# A nanobody against a putative mitochondrial acyl carrier protein

The target is a putative mitochondrial acyl carrier protein from Ascomycota.

Target sequence: MLSRFSSQLRFISAVRPVIPKFQPLRFYSVARPDAEKRILKVVSSFDKIQDPKKVTPTSTFANDLGLDSLDAVEVVMAIEEEFSIQIPDKDADEITSVGDAISYITKNPEAK

Starting nanobody, numbered sequentially along the chain: QVQLQESGGGLVQAGGSLRLSCAASGQTSSIKYIGWFRQAPGKEREFVALIVIDTGRPYYADSVQGRFTISRDNAETTVYLQMNSLKPEDTAVYYCAAKLRPSLGSRRRLHYWGQGTQVTVSS

This is the structural model for those sequences.
């Protein structure tokens, strides 16, 4: 039975809120095709990328795209902004490719 | 439009600590992040750490992770780099840098640099 949570909590003061935002439903994670499209756009738009065609789902930031360690941090920052999350340093250190970023986002239930 | 002034550099023994300060002035409300970079003689300038001004979220280079801590004051005009467990390879000129938000419709990169402060770690 689909429960409609409503902005009309006046009736029942203390109950199942309608959860466009508060549902503890794990479907806040982004589907992989959507994550891939959005991440490719973010990386391709990066100031140092002169040839967007080199940005593929498997491109590495350092070897394939020529990005240094600051560039990689800026890419991570851009991804955090795009998906409204914070990526812990430990996890960010392991994101060294577009594919790593896609995988991280699809596994992160906070990503939007 | 933004001025950055570093301080706190000096000579310290290996294993010691130093605290660098970067005071920002001018049009500081547009700053996205303030960071630290370093350059040893004959080497390329490398990233050390940065802090996003509006959130306080820090980022670190692998080589300093766990030894250095970047922070900001509540006024968000001074950024600090606490450097612990210093090694001779940390010897460099340390530069403060700021990057501005491009939200003014300009696509142009807006980076500002301080003049640098020398850190020398002797062993």
């Amino acid at each position: 039975m689909l429960s409609r949570f409503s902005s009309q909590l006046r009736f029942i003061s203390a109950v199942r809120p309608v959860i466009p935002k508060f549902q503890p439903l794990r479907f806040y994670s982004v589907a992989r095709p959507d994550a891939e499209k959005r991440i490719l756009k973010v990386v391709s738009s990066f100031d140092k990328i002169q040839d967007p065609k080199k940005v593929t789902p498997t491109s590495t930031f350092a070897n394939d795209l020529g990005l240094d360690s600051l560039d990689a941090v800026e890419v991570v920052m851009a991804i955090e902004e795009e998906f409204s999350i914070q990526i812990p340093d430990k996890d960010a250190d392991e994101i060294t490719s577009v594919g790593d970023a896609i995988s991280y986002i699809t596994k992160n239930p906070e990503a939007k | 439009q933004v001025q950055l002034q570093e301080s706190g550099g000096g000579l310290v023994q290996a294993g010691g600590s130093l605290r660098l300060s970067c005071a920002a002035s001018g049009q500081t409300s547009s700053i996205k992040y303030i960071g630290w970079f370093r350059q040893a003689p004959g080497k390329e300038r490398e990233f050390v750490a940065l802090i996003v001004i509006d959130t306080g979220r820090p980022y670190y280079a692998d080589s300093v992770q766990g030894r250095f801590t970047i922070s900001r004051d509540n006024a968000e005009t001074t950024v600090y780099l606490q450097m612990n467990s210093l090694k001779p390879e940390d010897t460099a000129v340390y530069y403060c840098a700021a990057k501005l938000r491009p939200s003014l419709g300009s696509r142009r990169r807006l980076h500002y640099w301080g003049q640098g402060t020398q850190v020398t770690v002797s062993s």

All structures and binding effects described here are computed predictions, and none has been measured.

## R57L+Y59F

With R57L+Y59F in CDR2, computed binding goes down sharply from the starting design, the initial running best. The nanobody's R57 forms a salt bridge with target E80, lies against Q86 and hydrogen-bonds to the backbone of I87. Its Y59 rests on target V73 and M77 and also hydrogen-bonds to E80. The variant cannot be placed reliably, perhaps because neither new side chain can satisfy that carboxylate.

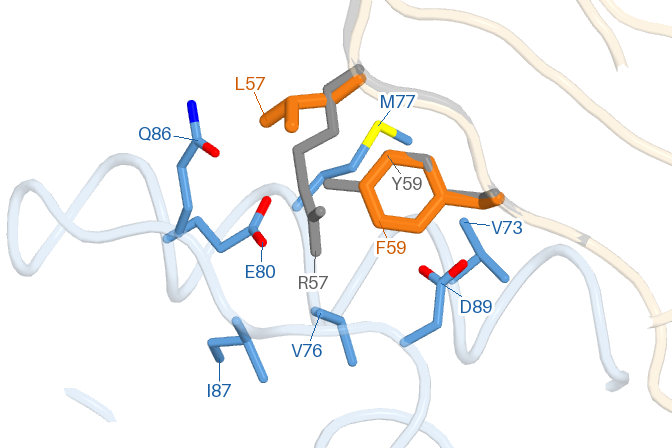
R57L+Y59F overlaid on the earlier pose near target M77, E80 and Q86, with old side chains gray, new ones orange and target residues blue. Only one of the repeated predictions is pictured each time, with dashes for its possible hydrogen bonds; a bond that most other predictions lack is treated as absent in the text.

## Y33T+V52L+Y59R+R107N

Y33T+V52L+Y59R+R107N ranks worse than the running best, and its pose is uncertain. In CDR1, Y33 lies against target E74 and M77 and hydrogen-bonds to E74. Threonine has much less reach, while arginine at 59 puts a charge where a ring covered nonpolar surface. These losses plausibly matter more than the changes to V52 (CDR2), which grazes target M77, and R107 (CDR3), which has no stable partner.

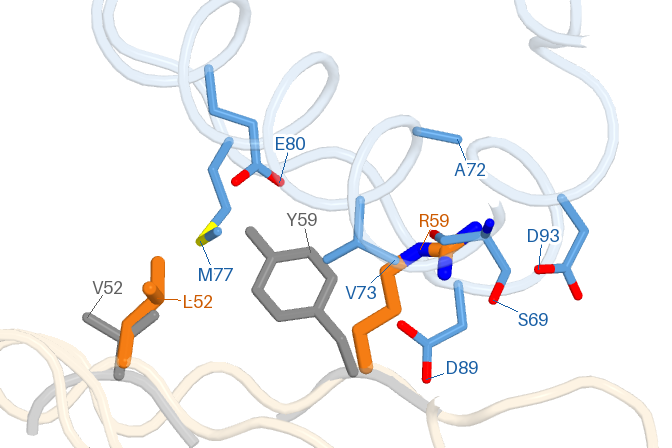
Y59R and V52L overlaid on the earlier pose near target V73, M77 and E80.

## S29F+K32E+I34M+P58A

Computed binding goes down steeply with S29F+K32E+I34M+P58A, and no dependable pose emerges. In CDR1, K32 pairs with target E81, so glutamate could turn attraction into repulsion. Its neighbors S29 and I34 make no lasting contact, and P58 in CDR2 only brushes target D89, though changing them might alter loop shape.

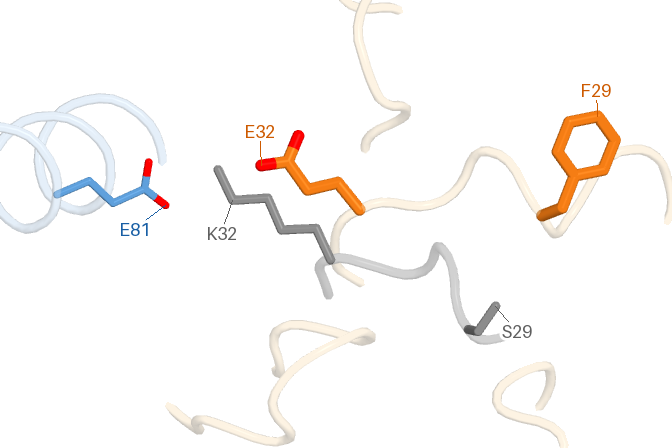
K32E and S29F, shown with target E81.

## Y33L

Y33L alone ranks worse and leaves the pose unsettled. Leucine remains hydrophobic, but lacks the flat ring that meets target E74 and M77 and the hydroxyl that bonds to E74. Nonpolar bulk alone seems insufficient here.

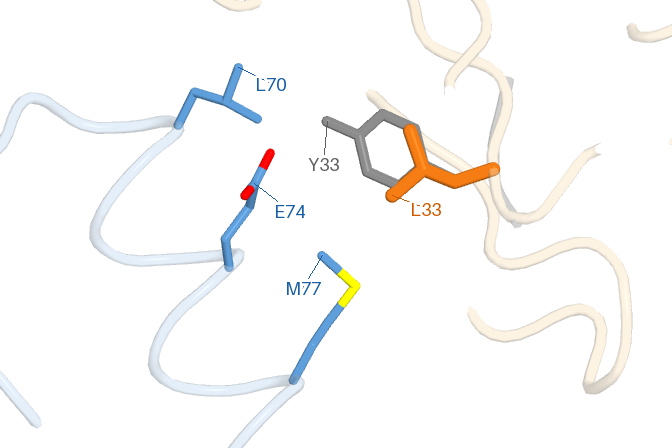
Y33L overlaid on the earlier pose near target L70, E74 and M77.

## K32Y+I34M+K99V+L100S

For K32Y+I34M+K99V+L100S, computed binding goes down and the placement is unreliable. The variant gives up the salt bridges from K32 to target E81 and from K99, in CDR3, to target E74. I34 and L100 have no stable target contacts. Losing positive charge against an acidic surface may contribute, but no mutation can be singled out.

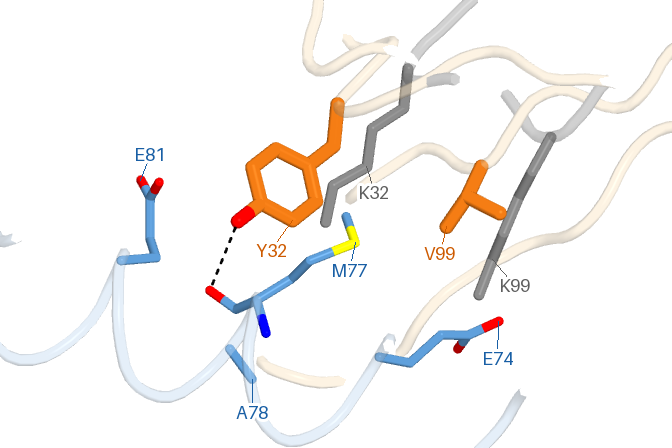
K32Y and K99V near target E74, M77 and E81.

## Y33L+L50T+P58L+Y59L

The combination Y33L+L50T+P58L+Y59L ranks worse, without a well-defined pose. Y33, Y59 and the CDR2 residue L50 all meet target M77, while P58 is peripheral. Smaller side chains at 33, 50 and 59 probably cover the methionine less well, and the tyrosine hydroxyls that bond to target E74 and E80 are gone.

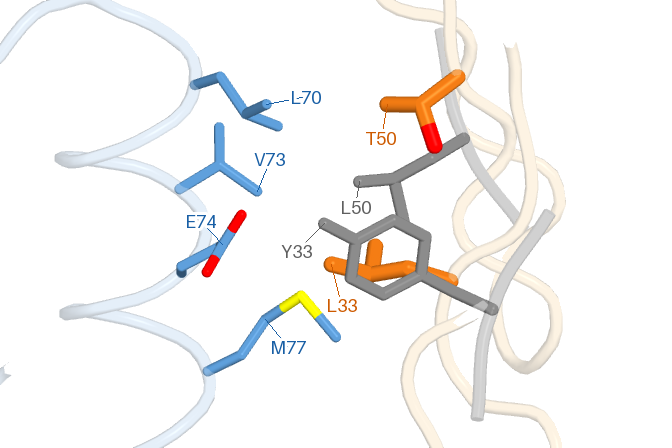
Y33L and L50T near target V73, E74 and M77.

## K32E+R57N+P58H+Y59M

A large drop in computed binding follows K32E+R57N+P58H+Y59M, and the pose is unresolved. The charge facing target E81 is reversed, and CDR2 loses a rigid proline. Neither the short, neutral N57 nor the nonpolar M59 is likely to replace the old bonds to target E80.

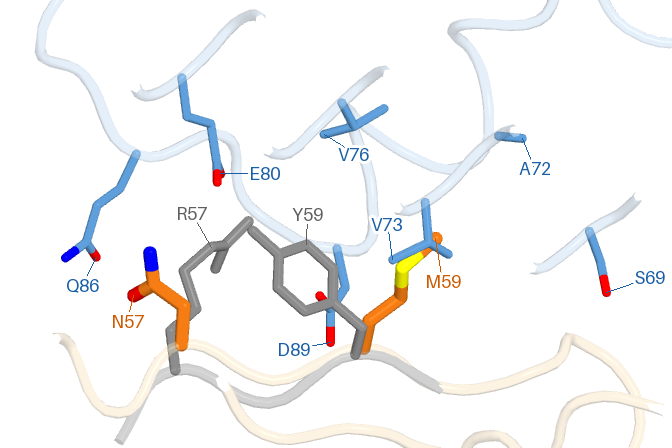
Y59M and R57N overlaid on the earlier pose near target V73, E80 and Q86.

## Y59I

On its own, Y59I ranks far worse, with no trustworthy placement. Isoleucine could suit target V73 and M77 chemically, but it is short, branched and unable to hydrogen-bond to E80. This isolates Y59 as important to the prediction, without separating the value of its ring from that of its hydroxyl.

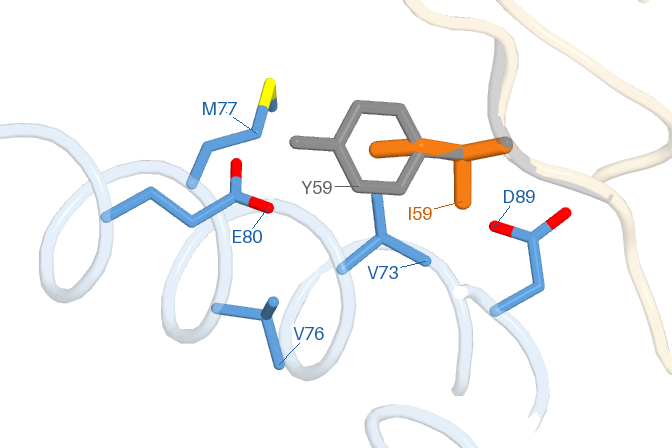
Y59I overlaid on the earlier pose near target V73, M77 and E80.

## K32Q+R57M

K32Q+R57M sends computed binding far down and leaves the pose in doubt. Both replacements are long and flexible but neutral, so the salt bridges to target E81 and E80 cannot form. Methionine also has no side-chain donor for the backbone of target I87. Length alone apparently cannot replace this pair.

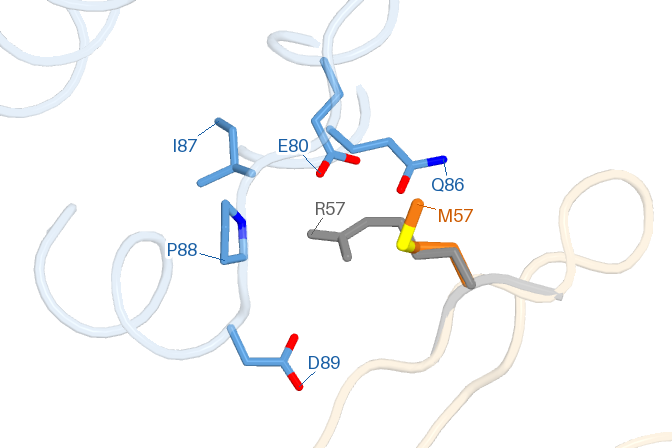
R57M overlaid on the earlier pose near target E80, Q86 and I87.

## K32R+Y59F

The conservative pair K32R+Y59F ranks far worse, and the model settles on no pose. Arginine keeps the charge facing target E81, and phenylalanine keeps a ring for V73 and M77. The missing hydroxyl for target E80 is the likeliest cause, though an effect of R32 cannot be excluded.

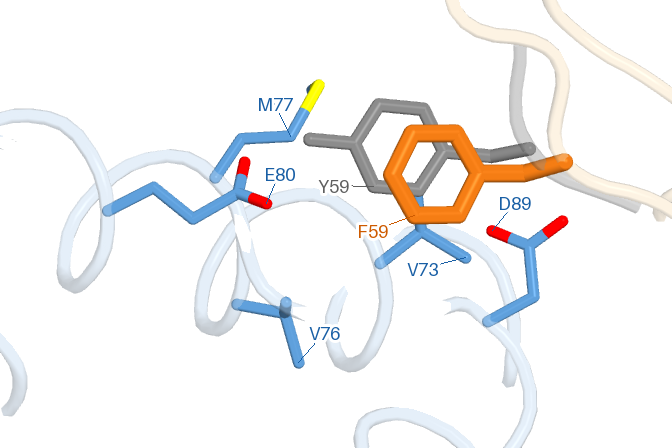
Y59F near target V73, M77 and E80.

## Y33G+L50D

Under Y33G+L50D, computed binding goes down greatly and the arrangement is uncertain. Glycine removes the side chain that meets target E74 and M77. Aspartate replaces a leucine lying against M77, probably bringing a poorly solvated charge to a nonpolar patch flanked by acids.

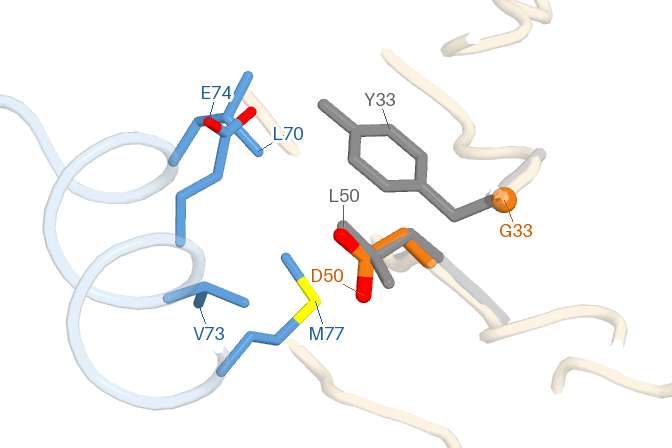
L50D and Y33G overlaid on the earlier pose near target V73, E74 and M77.

## K32V+R57F

K32V+R57F ranks far worse and yields no reliable pose. Phenylalanine is flat, like the tip of arginine, but cannot pair with target E80 or donate to the I87 backbone. Valine likewise offers nothing to target E81. Hydrophobic replacements seem a poor trade for these polar contacts, at least together.

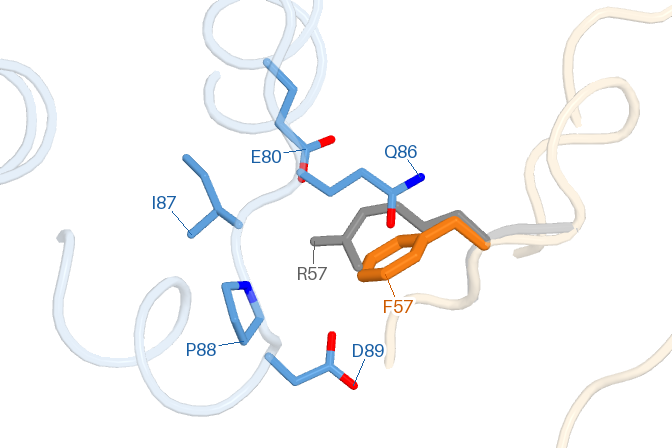
R57F overlaid on the earlier pose near target E80, Q86 and I87.

## K32Y+R101L+L104I+S106R

With K32Y+R101L+L104I+S106R, computed binding goes up, and this variant becomes the running best. The pose shifts, and position 32 trades its salt bridge with target E81 for a ring resting against M77. The CDR3 positions 101, 104 and 106 show no stable contact before or after. Better coverage of M77 may help, but K32Y also appeared in a variant that ranked worse, so the gain belongs to the set. The K32 salt bridge is evidently dispensable in this setting.

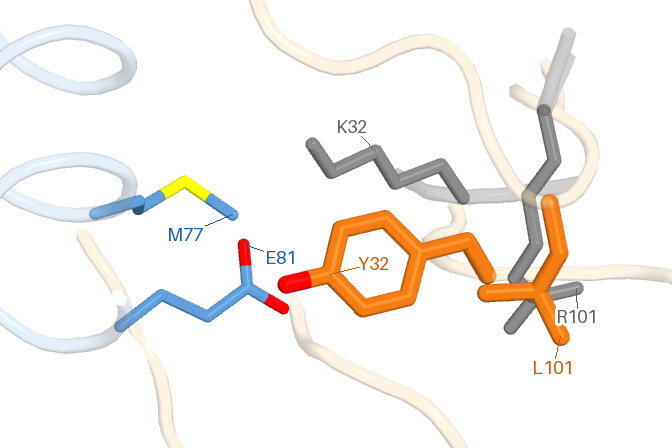
K32Y and R101L, shown with target M77 and E81.

## Y33W+R107Y

Y33W+R107Y ranks worse than the new running best. Tryptophan keeps the contacts with target E74 and M77, including the hydrogen bond to E74, and also reaches L70. Position 107 skims target D47 with either side chain. The pose moves, and the nanobody's H111 gains contact with target L70 while its framework residue F47 loses it. The larger ring may disturb the fit, although the contacts do not clearly explain the decline.

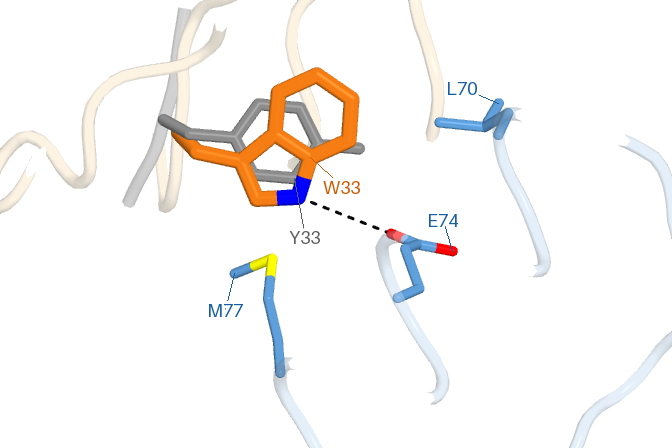
Y33W near target L70, E74 and M77.

## Y59N+G105A+R107Y+R109L

Computed binding goes down heavily for Y59N+G105A+R107Y+R109L, which cannot be positioned with confidence. In the running best, R109 in CDR3 forms salt bridges with target D68 and D71 and lies against L70 and E74. Leucine cannot supply that charge, and asparagine at 59 lacks tyrosine's ring and reach. Either could be costly, whereas G105 has no stable contact and R107 only a marginal one.

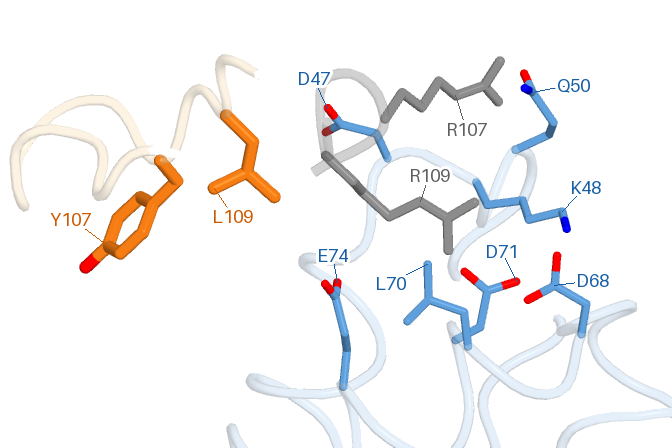
R109L and R107Y overlaid on the earlier pose near target D47, D68 and D71.

## Y32F+R57K+G105S+R109Y

Y32F+R57K+G105S+R109Y ranks far worse, with an indeterminate pose. F32 retains a ring for target M77, and S105 replaces a glycine with no lasting contact. Lysine keeps the charge at 57 but may not span target E80 and the I87 backbone as arginine does. Y109 forfeits the salt bridges to target D68 and D71, so the result cannot be assigned to R57K alone.

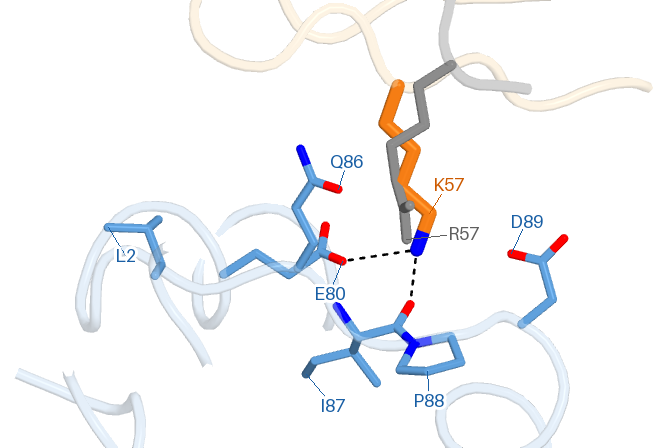
R57K near target E80, Q86 and I87.

## Y59H

The single mutation Y59H brings computed binding down sharply, and no clear pose remains. Histidine is aromatic and can hydrogen-bond, but it is shorter and more polar than tyrosine. It probably cannot cover target V73 and M77 while also reaching E80.

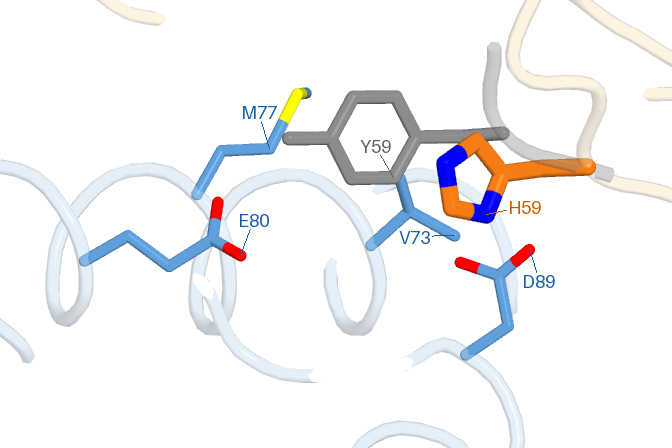
Y59H near target V73, M77 and E80.

## P102R+R108D

P102R+R108D, both in CDR3, ranks better and is carried forward as the running best. Neither position has a stable target contact before or after, so direct contacts do not explain the gain. Removing a proline and redistributing charge may change the loop's preferred shape.

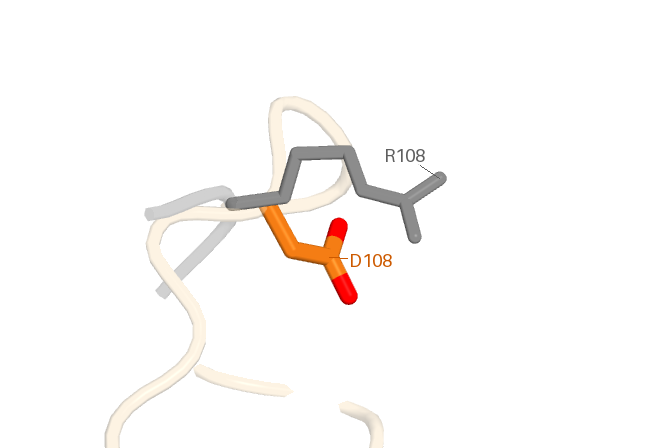
R108D, with no target residue close enough to be drawn.

## I104Y

With I104Y, computed binding goes up markedly, giving a new running best. By this stage, I104 in CDR3 lies against target E74 and M77. Tyrosine keeps those contacts, extends to F46 and A78, and hydrogen-bonds to E81. Salt bridges also appear from the nanobody's R102 to target E81, R106 to D47 and R109 to E74. The gain belongs to this mutation, whose ring and hydroxyl may anchor the loop so that the arginines can engage.

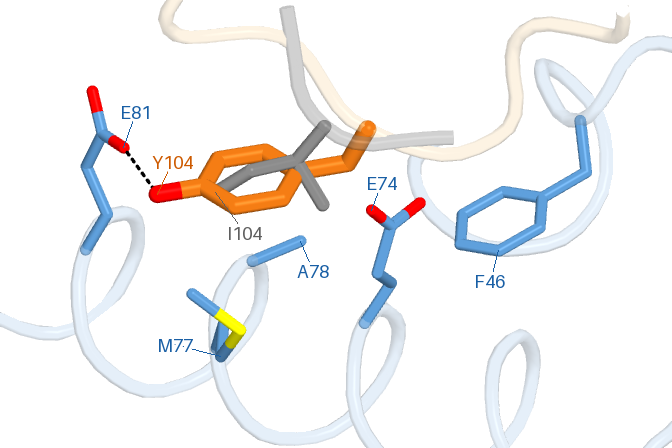
I104Y near target F46, E74, M77, A78 and E81.

## The resulting design

The best design overall carries K32Y+R101L+P102R+L104Y+S106R+R108D relative to the start. It ranks far better than the starting nanobody, and its interface is predicted with confidence.

Final sequence: QVQLQESGGGLVQAGGSLRLSCAASGQTSSIYYIGWFRQAPGKEREFVALIVIDTGRPYYADSVQGRFTISRDNAETTVYLQMNSLKPEDTAVYYCAAKLLRSYGRRDRLHYWGQGTQVTVSS

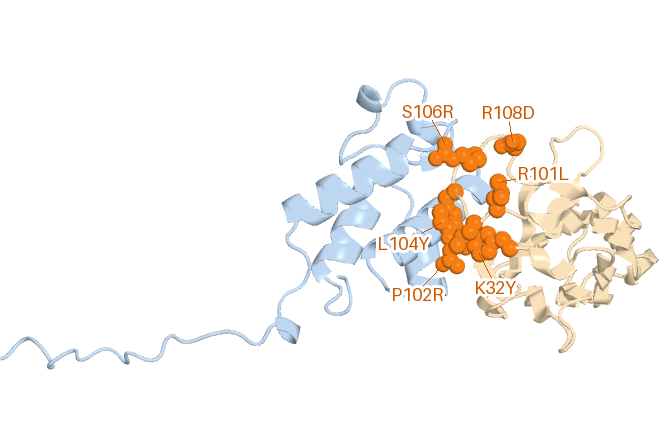
The final complex, with the target pale blue, the nanobody pale orange and the side chains that differ from the start as orange spheres.

## What this target wants from a binder

The predictions favor covering the helical patch formed by target L70, V73 and M77 with aromatic and aliphatic side chains. The nanobody's Y32, Y33, L50, Y59 and Y104 surround M77, while framework F37 and F47 meet L70. Tyrosine is especially suitable where a ring can cover the patch and a hydroxyl can reach a glutamate: Y33 to target E74, Y59 to E80 and Y104 to E81. These positions have the firmest support, because single mutations test each of them.

Around the patch, the predictions favor long, positive side chains. The nanobody's R57 pairs with target E80, K99 with E74, R102 with E81, R106 with D47, and R109 with D68, D71 and E74. The backbone at nanobody positions 105 and 107 also hydrogen-bonds to target D47. Evidence for the individual charges is less direct, since they were changed only in combinations.

The predictions disfavor replacing Y59, as every variant that does so ranks worse, and substituting leucine for Y33. Variants that replace R57 or R109, or put an acid at 32 or 50, also rank worse, though always with other mutations present.